A phenylalanine on a helix of the head-tail connector protein from Enterobacterales marked the site studied here, its ring surrounded by nonpolar side chains of an 88-residue helical minibinder. All structures and binding outcomes described here were computed by a predictive model, not measured.

Target sequence: MIEFVTIEEVKGHLRIDTDAGDEDLHQKILSASSVIFDYVQGSREKLVDQDGRILDGSAELQRVKMAVLILVGILDRVRDGQEEKNYSAGNLPFSVTALIYSLRSPTVV

Starting binder sequence: IPEFLKEYGVSLEEVKYFKEEAEYLVEYMKNNGYTKEQIIDIVEHMIAIVKKVLSLMEEKNYYDEEIEKGLEEIVSKLKKALKEVEAQ

Folding the sequences together gives this model.
Amino acid sequence: MIEFVTIEEVKGHLRIDTDAGDEDLHQKILSASSVIFDYVQGSREKLVDQDGRILDGSAELQRVKMAVLILVGILDRVRDGQEEKNYSAGNLPFSVTALIYSLRSPTVV
Amino acid sequence: IPEFLKEYGVSLEEVKYFKEEAEYLVEYMKNNGYTKEQIIDIVEHMIAIVKKVLSLMEEKNYYDEEIEKGLEEIVSKLKKALKEVEAQ
């Protein structure tokens, strides 16, 4: 399972200073990474090598990492048991797509 | 909400959220090891996509004052942040 960001990066972004929510945050990191990886199908070779290892230093990876951080933050704010906010590759919020839309289809005109 | 906006995840709620996040995202990058070039690239991509949505709204004759105003504010905030990063 690809994890584009570490829990430390997420806690820094969200200004979380406790460990109490770490298991929940980790599940959100896994979920957000999976959804965004599915979204960027046409650009996966810019993000991971043929062994599935993350390609550090690419401009595309930096946008993907920011997108994952934002999405985890959104998931963390939605707390009260309503499943109507199910995010998928076809249903991402604008703050996320603004970073990665160009990665979904390099030939989109 | 028309299909072309749904494709980008655009709604009034999502535009308001992005507007609040725009300046924070740039400050986050400055403080977390992103290079000047990386920040410029990321911010320029965001600006381009927001402008693309505004252009599509005009092309499709879809007019929503609150969404358009919010998108224009996002562009303004990102352009200001971009100028500050380029000046460093």

That phenylalanine, target F94, initially touched binder Y8, V10, F18, V50, V53 and L71. The binder's second helix ran past target R77, I70, M66 and H13, while its third lay against target R63, A98, L99 and Y101. Each trial was made from, and compared with, the best design so far, called the parent sequence.

Trial 1 combined F18P and E21I in the binder's second helix with H45R in its third. F18 had rested on target F94, S95 and A98, E21 had grazed target H13, and H45 had lain against target R63. Predicted affinity fell sharply, and the variant could not be placed reliably on the target. Proline may have disrupted the helix, and arginine may have repelled target R63, but their effects were not separated.

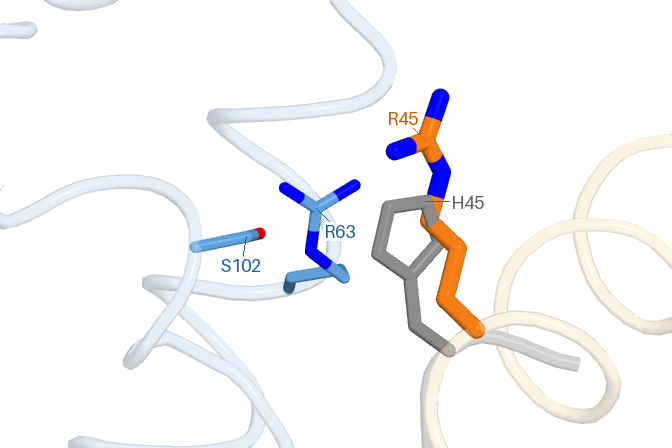
Binder H45R near target R63 and S102, with the variant laid onto the parent's pose, the old side chain in gray, the new one in orange and target residues in blue. In every panel, a dashed line is a polar contact in that particular model; some don't hold up in repeat predictions, and the text doesn't count them.

Trial 2 made the substitution E7D in the first helix, shortening a side chain that leaned on target Y101 and hydrogen-bonded to it. Predicted affinity was essentially unchanged. The aspartate kept the hydrogen bond and exchanged the packing for a salt bridge with target R104, apparently an even trade. The starting design remained the parent sequence.

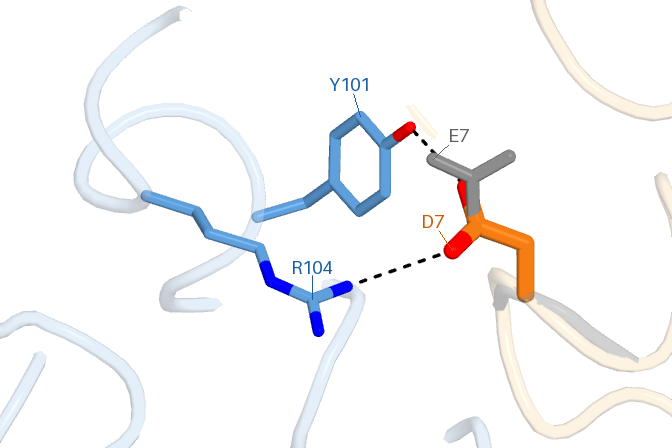
Binder E7D beside target Y101 and R104.

In trial 3, L25W enlarged a second-helix residue that sat against target M66 and I70. Predicted affinity rose, and the substitution was carried forward. Tryptophan kept both contacts and also reached target S95, suggesting that its broad ring covered this largely nonpolar patch more fully. Binder Y24, Q38 and I42 gained contacts with target R15, Q62 and R63, respectively, although binder Y17, Y34 and M46 lost some packing.

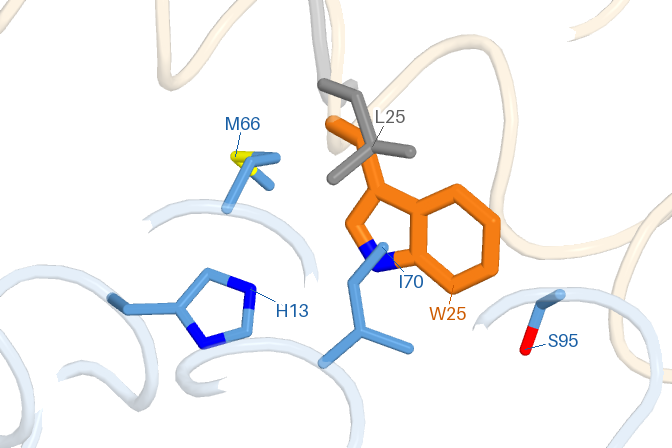
Binder L25W among target H13, M66, I70 and S95.

Trial 4 introduced Y8F, K19A and Q38G. In the first helix, Y8 had touched target F94 and Y101 and made a backbone hydrogen bond with target T97. K19 in the second had no lasting partner, and Q38 in the third had met target Q62. Predicted affinity hardly moved, and the set was not kept. F8 reproduced the tyrosine's contacts, so the hydroxyl seemed dispensable. G38 largely withdrew from target Q62, which binder Y34 now touched, perhaps in compensation.

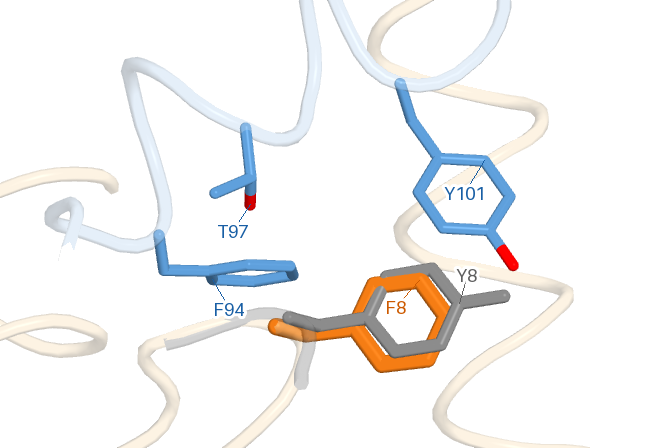
Binder Y8F with target F94, T97 and Y101.

Trial 5 tested E14D in the second helix, where the glutamate formed a salt bridge with target K85 and lay against target P93. There was no appreciable change in predicted affinity, so the parent sequence stood. The shorter aspartate held the proline contact but lost the salt bridge, which therefore appeared to contribute little.

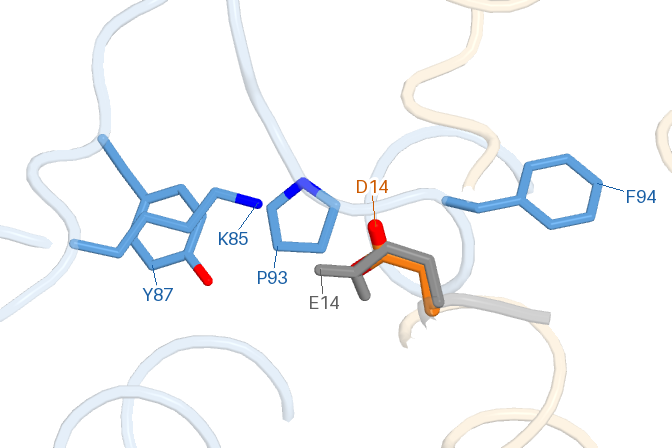
Binder E14D near target K85, Y87, P93 and F94.

In trial 6, H45K replaced a third-helix histidine that rested on target R63 and hydrogen-bonded to target S102. Predicted affinity stayed about level, and histidine was retained. Lysine still touched R63, but lost the hydrogen bond and brought like charges together. New contacts from binder Y34 to target Q62 and M66 may have offset those costs.

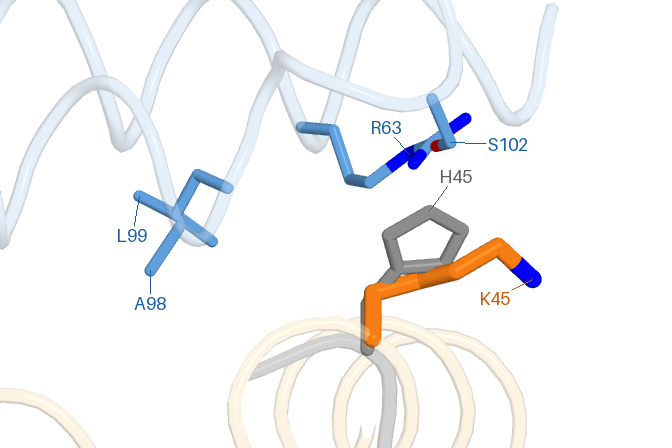
Binder H45K with target R63, A98, L99 and S102.

Trial 7 joined E21D and Y28F in the second helix to I42F in the third. E21 had lacked a stable contact, Y28 had covered target G12, H13, M66 and L69, and I42 had touched target Q62, R63 and L99. The variant had lower predicted affinity and was dropped. D21 gained a salt bridge with target R77 and F42 kept the isoleucine's partners, but F28 lost target G12 and binder Y24 lost target R15. The lost packing may have outweighed the new charge pair, though no single substitution could be blamed.

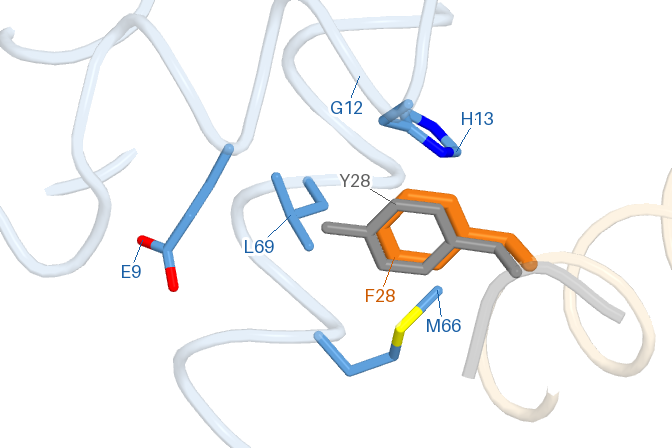
Binder Y28F among target E9, G12, H13, M66 and L69.

Trial 8 comprised E7S, Y8I and Y24F. E7 and Y8 had both engaged target Y101, with Y8 also meeting target F94 and T97. Y24, in the second helix, had lain against target H13 and R15 and hydrogen-bonded to the H13 backbone. Predicted affinity fell, leaving the parent sequence in place. I8 preserved the tyrosine's contacts, whereas S7 lost target Y101 and F24 kept only its packing against target H13. The hydrogen bonds missing at binder positions 7 and 24 were plausible causes, but neither was isolated.

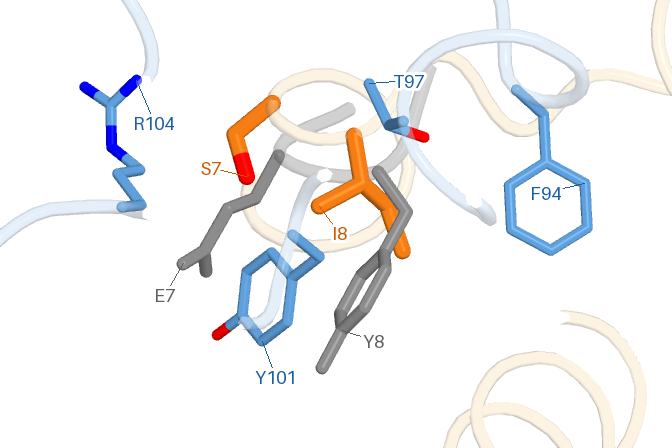
Binder Y8I and E7S near target F94, T97, Y101 and R104.

Trial 9 used E14L to remove the charge from the binder residue facing target K85 and P93. Predicted affinity was much the same, and the substitution was not adopted. Leucine stayed against P93, and binder V15 picked up target F94. As with aspartate, the salt bridge seemed expendable, as exposed charge pairs competing with water often are.

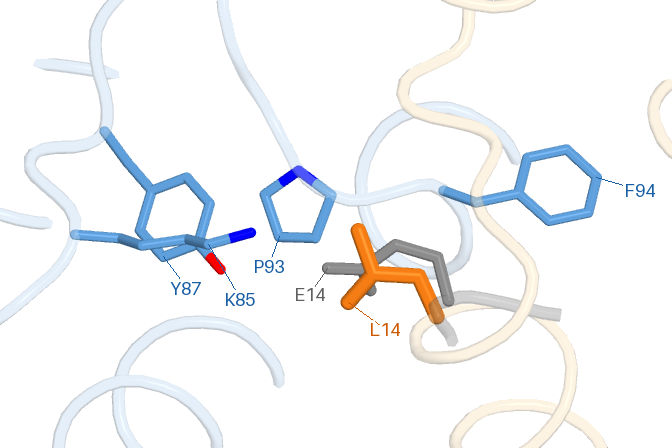
Binder E14L near target K85, Y87, P93 and F94.

Trial 10 brought together Y24K, Y28H and M46N. The two tyrosines had shared target H13 and its surroundings, while M46 in the third helix had touched target L99. Predicted affinity was lower, and none of the three was kept. K24 made no persistent contact, H28 lost target G12, and N46 put a polar amide against target L99. Both the missing ring at position 24 and the poorer match to a nonpolar surface could have contributed.

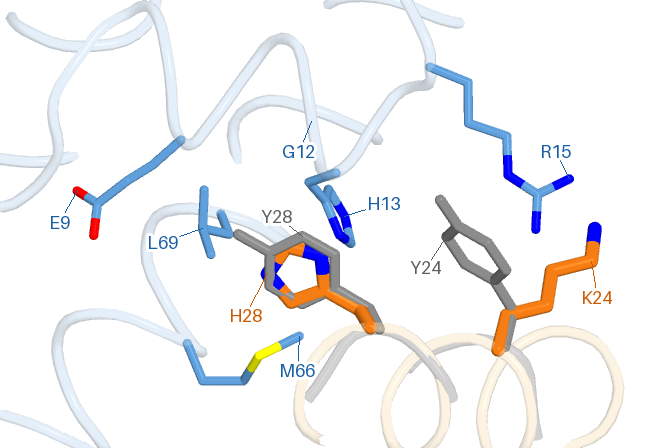
Binder Y28H and Y24K with target G12, H13, R15, M66 and L69.

In trial 11, the substitutions were Y8F, Y34F and I42A. Y8 had contacted target F94, T97 and Y101, and I42 had met target Q62, R63 and L99. Y34, in the loop after the second helix, had only brushed target Q62, K65, M66 and L69. Predicted affinity was higher, and this variant became the parent sequence. F8 kept its partners, F34 settled against target Q62 and M66, and A42 retained only glancing contact. Binder M46 also regained target A98. A less polar loop ring and a smaller side chain at position 42 may have improved the fit together, though individual credit could not be assigned.

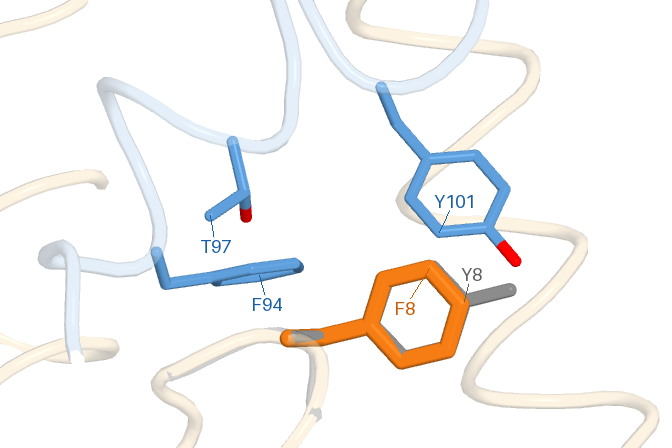
Binder Y8F beside target F94, T97 and Y101.

Trial 12 applied G9M, V15M and F34H. G9, in the loop after the first helix, had formed a backbone-to-backbone hydrogen bond with target F94. V15 in the second helix had grazed that residue, and F34 had rested on target Q62 and M66. A large fall in predicted affinity followed, and the set was discarded. M9 touched target N91 and L92 but lost the backbone bond, M15 remained peripheral, and H34 hydrogen-bonded to target Q62 while losing M66. Glycine may have allowed a loop shape that methionine could not, although the polar ring at position 34 might also have mattered.

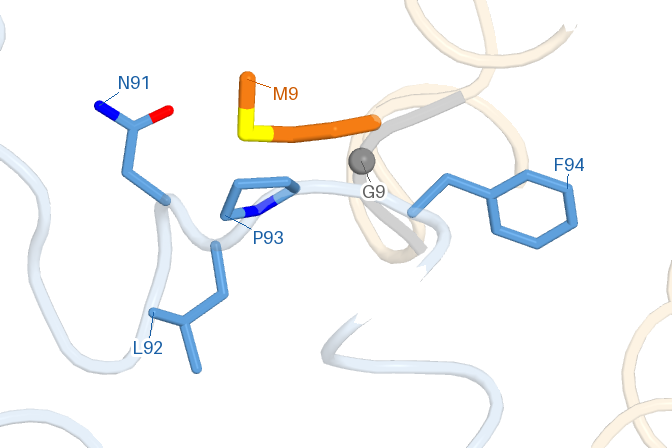
Binder G9M near target N91, L92, P93 and F94.

Trial 13 made the single substitution F18H, altering the second-helix ring that lay on target F94, S95 and A98. Predicted affinity was far lower, so phenylalanine stayed. Histidine hydrogen-bonded to the backbone of target F94 but lost A98, and the binder shifted. Binder G9 lost its backbone bond, while binder E14 and Y17 lost their packing on target P93 and R77. A nonpolar ring here probably held the surrounding interface in register.

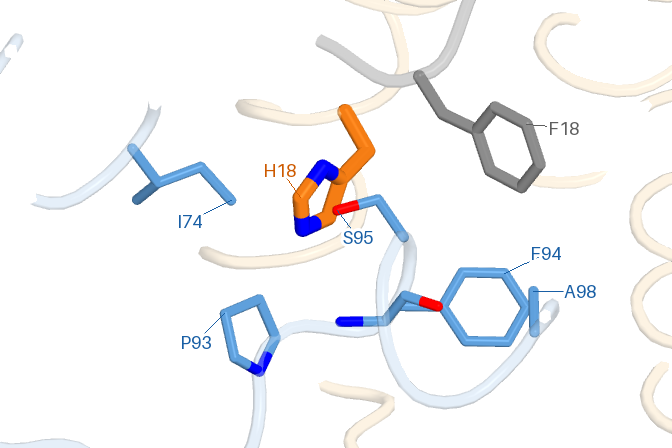
Binder F18H among target I74, P93, F94, S95 and A98.

Trial 14 examined Y28F alone, removing the hydroxyl from a ring that touched target H13, M66 and L69. Predicted affinity fell, and tyrosine was retained. F28 exchanged target M66 for I70, binder W25 also lost M66, and binder Y24 lost target R15. No hydrogen bond to the target explained the preference, but the hydroxyl may have helped position this row of aromatic side chains.

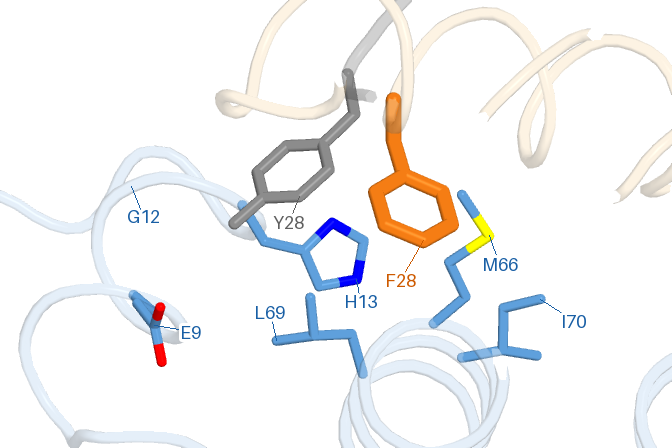
Binder Y28F with target H13, M66, L69 and I70.

In trial 15, Y17V shortened a second-helix residue that lay across target I74 and R77. Predicted affinity fell steeply, and the parent sequence was unchanged. Valine found no lasting partner, and binder Y24 and W25 lost target R15 and S95, respectively, though Y24 gained a hydrogen bond to target H13. Valine was probably too short to replace a ring spanning isoleucine and arginine, and its branched shape also suits helices poorly.

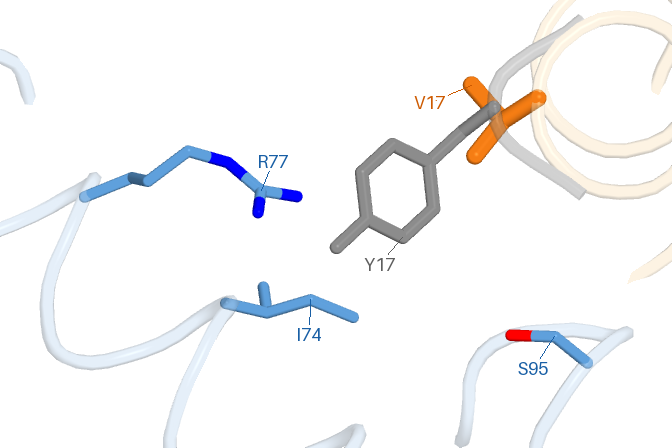
Binder Y17V near target I74, R77 and S95.

Trial 16 tested I49L in the third helix, where isoleucine touched target A98 and Y101. Predicted affinity held roughly steady, and the variant was not taken forward. Leucine additionally reached target F94 and T97, but binder E7 lost its hydrogen bond to target Y101, possibly cancelling the benefit.

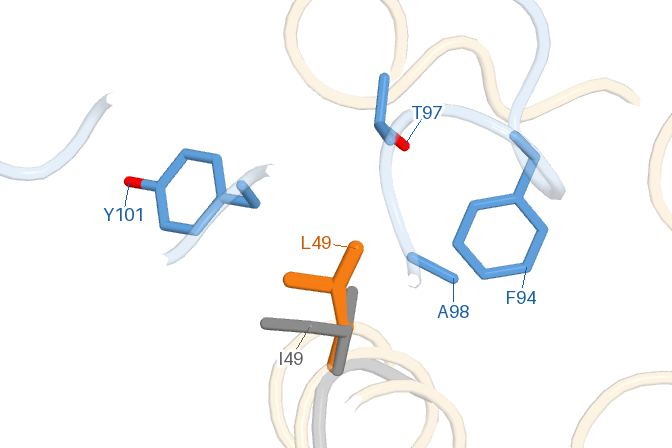
Binder I49L with target F94, T97, A98 and Y101.

Trial 17 combined I49L with I1S and V50T. I49 had met target A98 and Y101, its neighbor V50 had touched target F94, and I1 at the binder's amino terminus had no regular target contact. Predicted affinity rose, and all three substitutions were kept. L49 again spread onto target F94 and T97, T50 stayed against F94, and S1 remained free of the target, while binder F8 lost F94. Since I49L alone had made little difference, the gain presumably required at least one of the other substitutions, but the contacts did not reveal why.

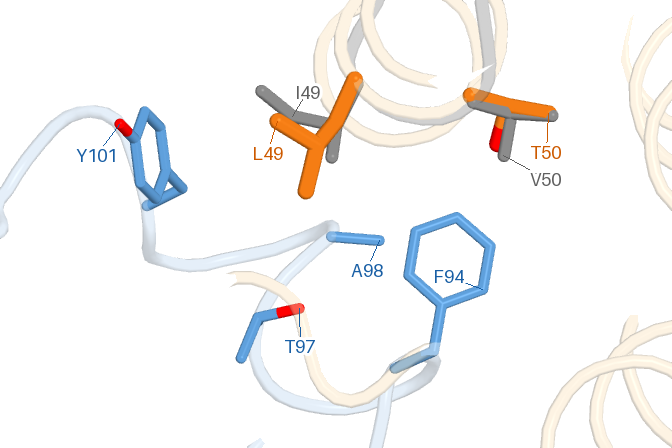
Binder I49L and V50T with target F94, T97, A98 and Y101.

The variant from trial 17 was the best overall, carrying I1S, Y8F, L25W, Y34F, I42A, I49L and V50T. Its predicted affinity was far higher than that of the starting design, and its interface was modelled with confidence.

Final binder sequence: SPEFLKEFGVSLEEVKYFKEEAEYWVEYMKNNGFTKEQIIDAVEHMIALTKKVLSLMEEKNYYDEEIEKGLEEIVSKLKKALKEVEAQ

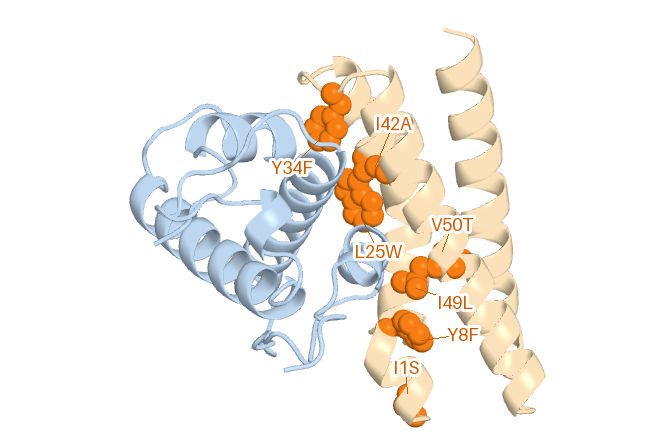
The whole final complex, with the target in pale blue, the binder in pale orange and side chains that differ from the start as orange spheres.

The predictions favored a binder that laid a row of aromatic side chains along its second helix: F18 on target F94, S95 and A98, Y17 on target I74 and R77, W25 on target M66, I70 and S95, and Y24 and Y28 around target H13. Single substitutions supported the choices at binder positions 17, 18, 25 and 28. Support for Y24, for G9 against the backbone of target F94, for F34 with a small residue at 42, and for L49 with T50 and S1 came only from combinations.

Binder positions 8, 14 and 45 tolerated other side chains, as did position 7 when it stayed acidic, and no variant that added a salt bridge at a substituted position had higher predicted affinity. The predictions argued against histidine or probably proline at position 18, a short side chain at 17 and removal of the hydroxyl at 28, and less directly against replacing G9 or Y24. Overall, they favored broad aromatic and nonpolar coverage from target F94 across to M66 and H13, with the hydrogen bonds to the target's backbone preserved.